The surface this binder covered on bacterial dihydrofolate reductase was a patchwork of short helical stretches and loops, with hydrophobic side chains lying among charged and polar ones.

The target sequence was: MTPRRLSILVAMAQNRVIGKDNTLPWRLPPDLKRFKALTMGHPIIMGRKTYESIGRPLPGRTSIIVTRQPDYKAEGAIVVGSLATALRTCYECADTAESFIIGGAEIFQQALTVCDRLYITEIQKDFEGDVLFPKFSQGEWRETSREKHHLDDDGLEYHFVVLDRKWN

The starting binder, a helical miniprotein of 73 residues, was: ELTPDEQLLKIQMKNFKMMFPPEEQENFMKKHGERLKNFDFDSPEDQKFLKKFRDMVVDKMYGPDPEEKKKQQ

A model of the two together, with the target as the first chain:
Amino acid sequence: MTPRRLSILVAMAQNRVIGKDNTLPWRLPPDLKRFKALTMGHPIIMGRKTYESIGRPLPGRTSIIVTRQPDYKAEGAIVVGSLATALRTCYECADTAESFIIGGAEIFQQALTVCDRLYITEIQKDFEGDVLFPKFSQGEWRETSREKHHLDDDGLEYHFVVLDRKWN
Amino acid sequence: ELTPDEQLLKIQMKNFKMMFPPEEQENFMKKHGERLKNFDFDSPEDQKFLKKFRDMVVDKMYGPDPEEKKKQQ
Repeated sequence: MTPRRLSILVAMAQNRVIGKDNTLPWRLPPDLKRFKALTMGHPIIMGRKTYESIGRPLPGRTSIIVTRQPDYKAEGAIVVGSLATALRTCYECADTAESFIIGGAEIFQQALTVCDRLYITEIQKDFEGDVLFPKFSQGEWRETSREKHHLDDDGLEYHFVVLDRKWN
Repeated sequence: ELTPDEQLLKIQMKNFKMMFPPEEQENFMKKHGERLKNFDFDSPEDQKFLKKFRDMVVDKMYGPDPEEKKKQQ
């Protein structure tokens, strides 16, 4: 069983970079504000490396960590062995309407085959990085929203994009 | 190879510089800069500092906004 809506939430550069040296290569406070607004009160699913880059469970959210390390411990978070188990865990949280997959690349790859929605922050610039968002078929997705923004400081353009999966 | 605590400090310093206003960064570095330059991962006092620093940065980046807390109450 899965949550009512399973969503990927990701920010990526124009060249598909999502990370460098276990951190973000950009400073984009409006994206962090959107991340908080979308995820607060909802389950968030992540791989071990993403969790370790944050350093603790996120306040106000149920943190679910997917790892194959058999004795991995994370106080205050739920540790599971697979994405399938993570999704079952989200369903058993009876009051959740939406669960978010927040990375990294390996978990995104698995989630792309089953998720209903992509929340993408498209940063309109290339960044140097060592982790990329997996390629996916655009034809399986319908763009339902695009909000265009820019930072006042340096004019960095970014778009908040929502893609809904075309089932069937 | 970095230990988990060394990596945590490195990541939190990058996030701190990215998310906090310059004035707050200057005040923080004035107060704690020497500790950070000479950080002792075996010191109980520096370990307590690391956890407090992590919590400050994580709360800034990912904690609820003040207006959202009012709605939840």

All structures and binding effects here came from modelling, and none was tested experimentally. Each design added substitutions to the template, meaning the best sequence so far. The first template was the starting binder, which could not be placed reliably on the target.

The first design paired I11H in binder helix 1 with V58R in helix 3, and recognition of the target was predicted to deteriorate. Both traded hydrophobic side chains for more polar ones, but there were no dependable contacts to explain the result.

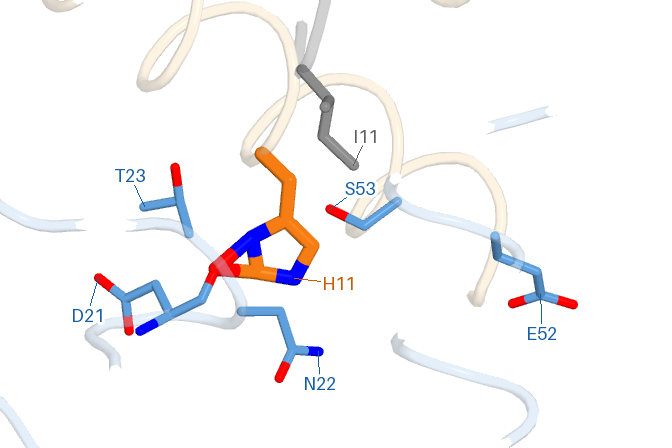
Binder substitution I11H is shown with target Asp21, Asn22, Thr23, Glu52 and Ser53, with the old side chain gray, the new one orange and the target's residues blue. In every panel, a dashed line is a polar contact in that particular model; the discussion ignores those that don't recur across predictions.

As a result of K14A in helix 1 and Y62D in helix 3, predicted affinity decreased. A long cationic side chain shrank to a methyl and an aromatic ring became a carboxylate, with the binder's placement still unresolved.

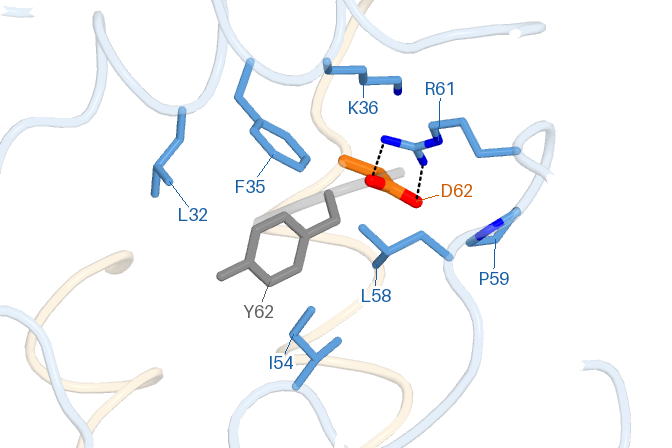
Binder Y62D is shown with target Leu32, Phe35, Leu58 and Arg61.

For the M61K and Y62F variant, computed affinity fell relative to the template. These helix 3 substitutions added a charge and removed a hydroxyl, but the model was too uncertain to say which mattered.

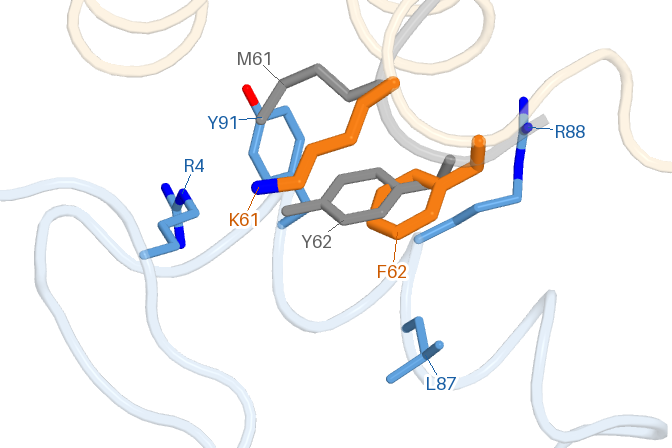
Binder M61K and Y62F are shown with target Arg4, Leu87, Arg88 and Tyr91, with the old binder laid onto the new pose.

Y62L, together with G63A in the loop after helix 3, seemed to leave modelled affinity lower. Leucine kept hydrophobicity without the ring and alanine restricted the backbone, yet no reliable binding mode emerged.

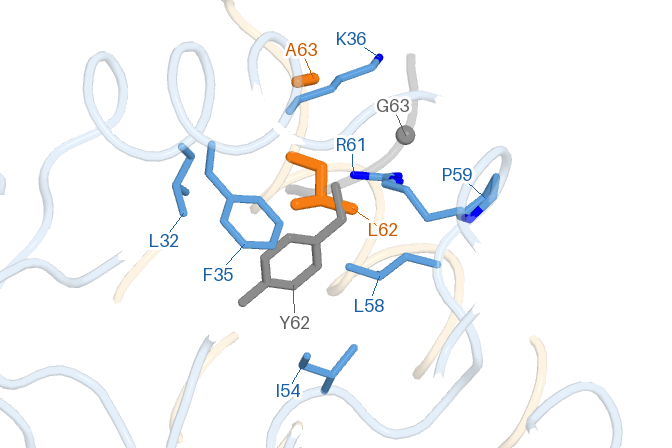
Binder Y62L and G63A are shown with target Leu32, Phe35, Lys36 and Leu58.

With I11T and the loop substitution D65R, recognition was expected to deteriorate. Threonine kept isoleucine's branching while adding a hydroxyl, and arginine reversed a charge. Their partners on the target, if any, remained unclear.

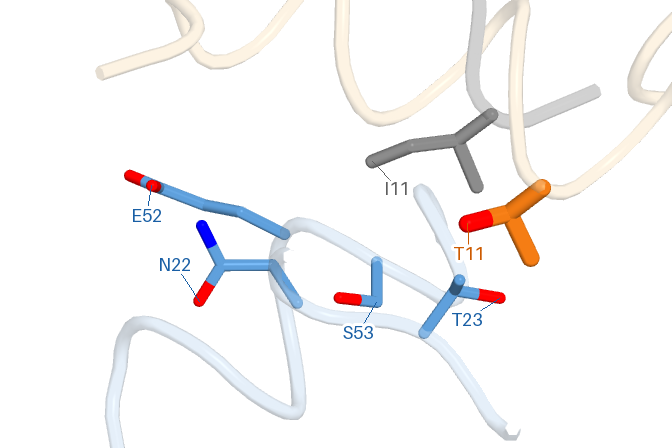
Binder I11T is shown with target Asn22, Thr23, Glu52 and Ser53.

Following L8N in helix 1 and D55P in helix 3, predicted affinity decreased. Proline lacks the amide hydrogen used in helical hydrogen bonding, a general liability, although no trustworthy contacts tied it to this outcome.

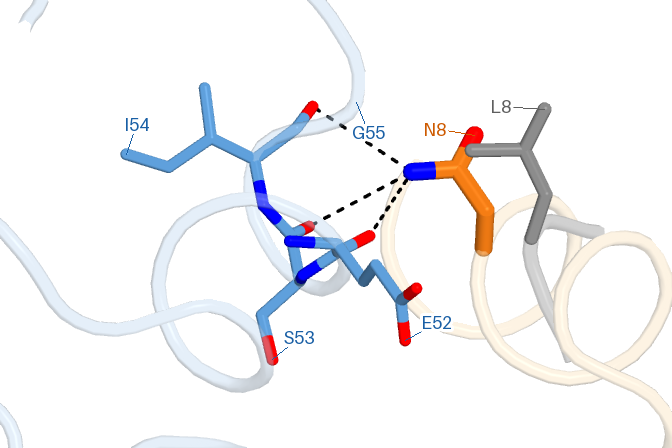
Binder L8N is shown with target Glu52, Ser53, Ile54 and Gly55.

For the design combining I11N and Y62F, computed affinity dropped below the template's. One position became more polar and the other less so, and the complex stayed poorly defined.

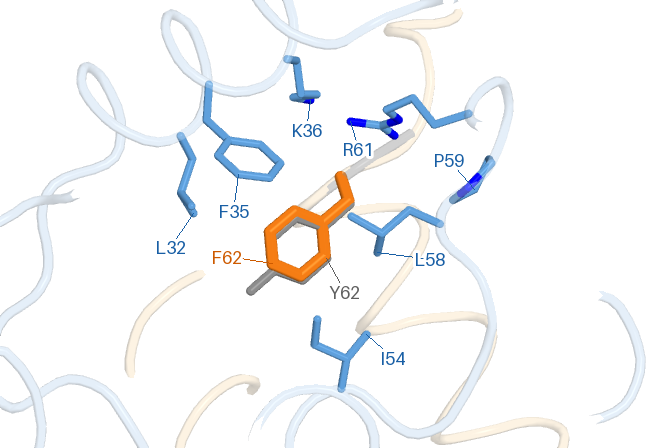
Binder Y62F is shown with target Leu32, Phe35, Ile54 and Leu58.

It appeared that K14R and D55N left predicted affinity lower. These were mild changes, preserving a positive charge and neutralizing a negative one, and the uncertain structure offered no explanation.

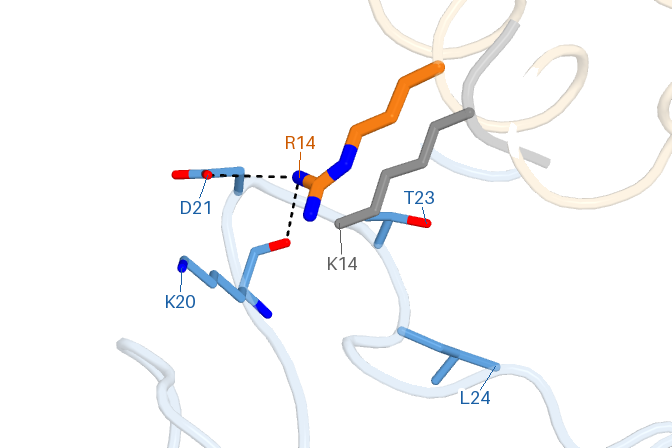
Binder K14R is shown with target Lys20, Asp21, Thr23 and Leu24.

When R54Q and V58F were made in helix 3, modelled recognition deteriorated. Removing a charge and adding aromatic bulk one turn away did not settle the binder onto the target.

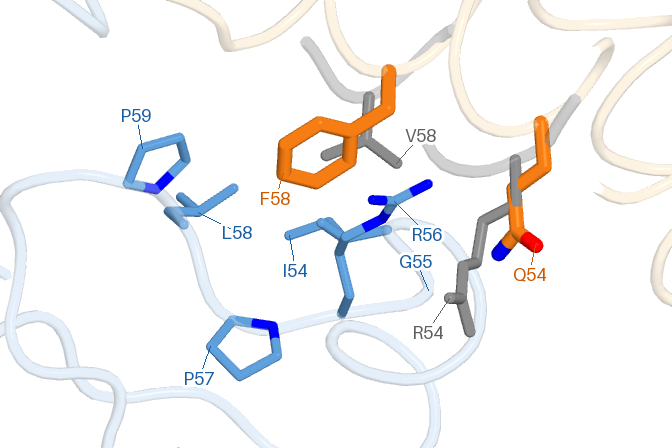
Binder R54Q and V58F are shown with the target stretch from Ile54 to Pro59.

As a result of I11T and the helix 3 substitution D59A, expected affinity decreased, again without a credible placement. Every design replacing binder Ile11 had fared worse, though always with a second substitution that could have been responsible.

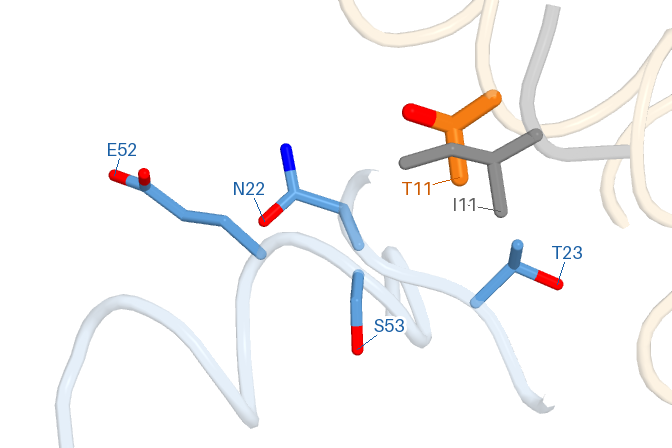
Binder I11T appears alongside target Asn22, Thr23, Glu52 and Ser53.

For the variant with G63Y in the loop and E68D in helix 4, predicted affinity fell. A flexible position gained a large ring and an acidic side chain was shortened, with no interpretable interface. The starting binder was still the template.

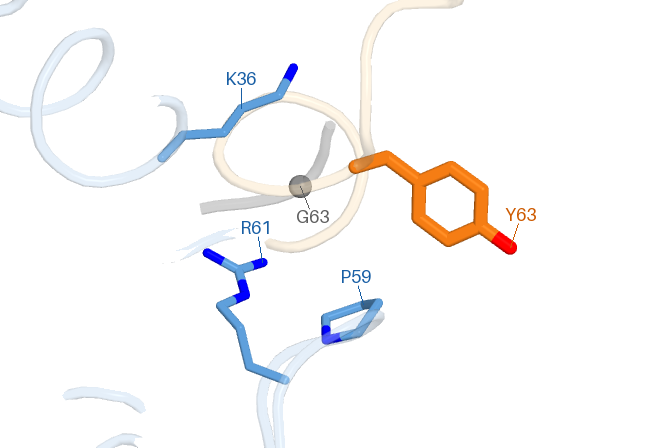
Binder G63Y is shown with target Lys36, Pro59 and Arg61.

N15Y and M19Y, one turn apart in helix 1, appeared to leave modelled affinity far higher. The binder now took up a well-defined position. Its Tyr15 rested against target Thr23 and hydrogen-bonded to the backbone of Leu24, while its Tyr19 lay against target Arg27, Pro29 and Leu32 and hydrogen-bonded to the backbone of Leu28.

Tyrosine plausibly suited this loop because it offered both a broad packing surface and a hydroxyl for exposed backbone groups. Neither substitution was tried alone, so the credit belonged to the pair, and both entered the template.

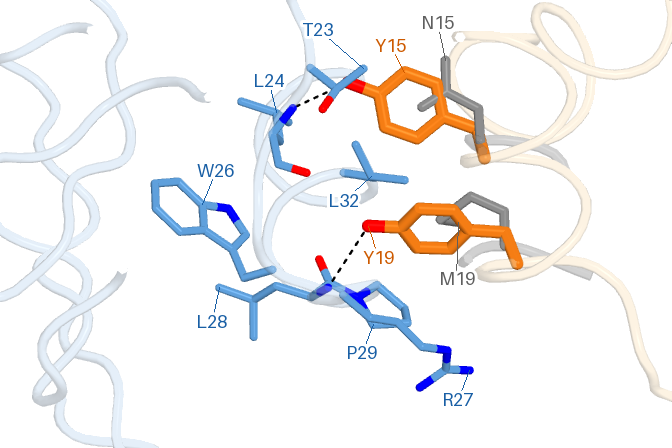
Binder N15Y and M19Y are shown with target Thr23, Leu24, Arg27, Leu28, Pro29 and Leu32.

With K14Q and Y62L added to that template, recognition was predicted to deteriorate sharply. Binder Lys14 had packed against and hydrogen-bonded to target Thr23, and had also bonded to the Leu24 backbone. Glutamine kept only the Thr23 interactions. Binder Tyr62 had touched target Leu32, Phe35 and Leu58, whereas leucine lost Leu32, keeping the other two and a backbone hydrogen bond to target Arg61.

Elsewhere, binder Gln12 gained a hydrogen bond to the target's Ser53 backbone, and binder Asp59 a salt bridge to target Arg56, but these did not compensate. The shorter reach of one or both replacements was a likely cause, and neither was kept.

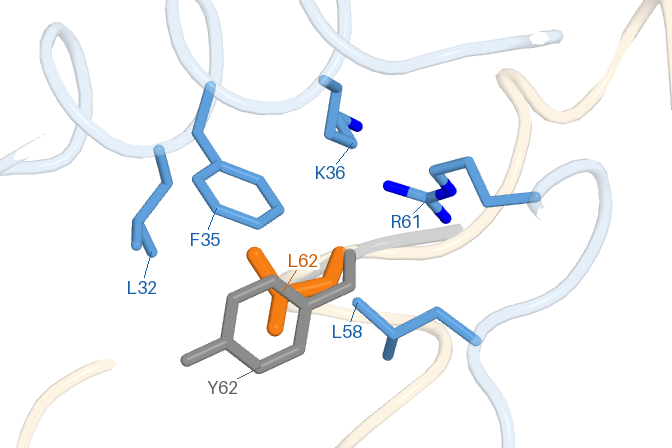
Binder Y62L is shown with target Leu32, Phe35, Lys36, Leu58 and Arg61.

As a result of L8M and G63E, computed affinity increased. Binder Gly63 had offered only a backbone hydrogen bond to target Lys36. Glutamate instead packed against target Lys36 and Pro59 and formed salt bridges with Lys36 and Arg61, a sensible match for this basic patch. Binder Leu8 had grazed the target from Glu52 to Gly55, and methionine merely brushed Gly55.

Binder Asp59 also gained a salt bridge with target Arg56, while binder Tyr62 picked up target Ile54 and lost its backbone bond to Arg61. The contacts suggested a larger role for the glutamate, without isolating it. Both substitutions were carried forward.

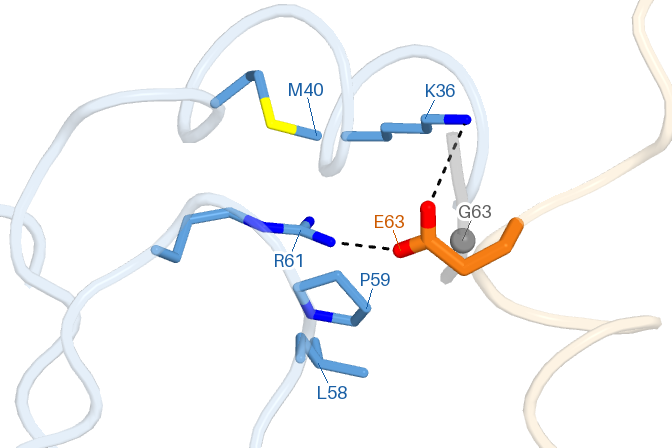
Binder G63E is shown with target Lys36, Met40, Leu58, Pro59 and Arg61.

For the Q7R and Y19W variant, both in helix 1, predicted affinity rose relative to the template. Binder Gln7 had only skimmed target Asp21 and Asn22, whereas arginine formed a salt bridge with target Glu52, albeit near the positive Arg48. Binder Trp19 retained the packing against target Arg27, Pro29 and Leu32 but gave up the hydrogen bond to Leu28, suggesting that this bond was dispensable.

Nearby, binder Lys14 gained a salt bridge with target Asp21 and binder Tyr15 a hydrogen bond to target Ser53, while binder Met18 lost its backbone bond to target Arg27. The benefit could have come from new charge pairing, the larger ring or both. This design became the template.

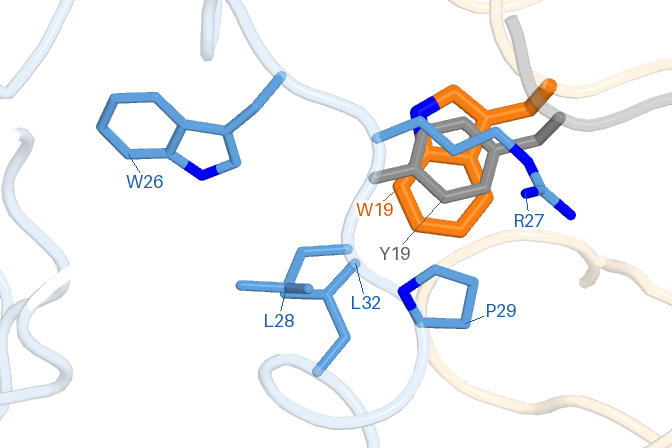
Binder Y19W is shown with target Trp26, Arg27, Leu28, Pro29 and Leu32.

It seemed that R7I and D55R left modelled affinity far lower. In the template, binder Arg7 had paired with target Glu52, and binder Asp55 with target Arg56. Isoleucine could not form the first salt bridge, and arginine would have turned the second into a repulsion. That explanation remained an inference, since the variant could no longer be placed reliably, and the template was retained.

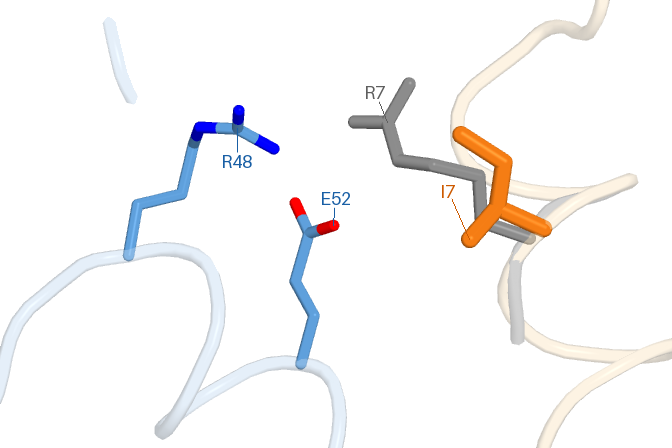
Binder R7I is shown with target Arg48 and Glu52, with the variant laid onto the earlier design's pose.

The best design overall therefore carried Q7R, L8M, N15Y, M19W and G63E relative to the start. It had a confidently modelled interface and was predicted to bind far better.

Its sequence was: ELTPDERMLKIQMKYFKMWFPPEEQENFMKKHGERLKNFDFDSPEDQKFLKKFRDMVVDKMYEPDPEEKKKQQ

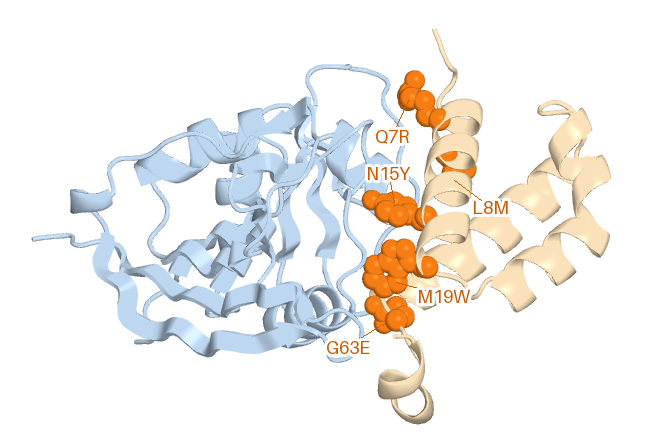
The whole final complex is shown with the target pale blue, the binder pale orange and the side chains that differ from the start as orange spheres.

Taken together, the predictions favored aromatic packing bordered by complementary charges. On binder helix 1, that meant tyrosine at 15 against target Thr23 and Leu24, and a large aromatic at 19 against target Arg27, Pro29 and Leu32, supported by packing from binder Ile11 and Met18. On helix 3, it meant keeping Tyr62 against target Leu32, Phe35, Ile54 and Leu58, with binder Met61 also covering Leu32.

Around those rings, the models preferred long positive side chains at binder positions 7 and 14, facing target Glu52 and Asp21 respectively. They favored acids at binder 55 and 59 for target Arg56, and at 63 for target Lys36 and Arg61. Since substitutions always came in pairs, each positional preference was tentative. The predictions argued against making binder position 11 polar, shortening Lys14, removing the ring at 62, or giving up the charges of Arg7 and Asp55.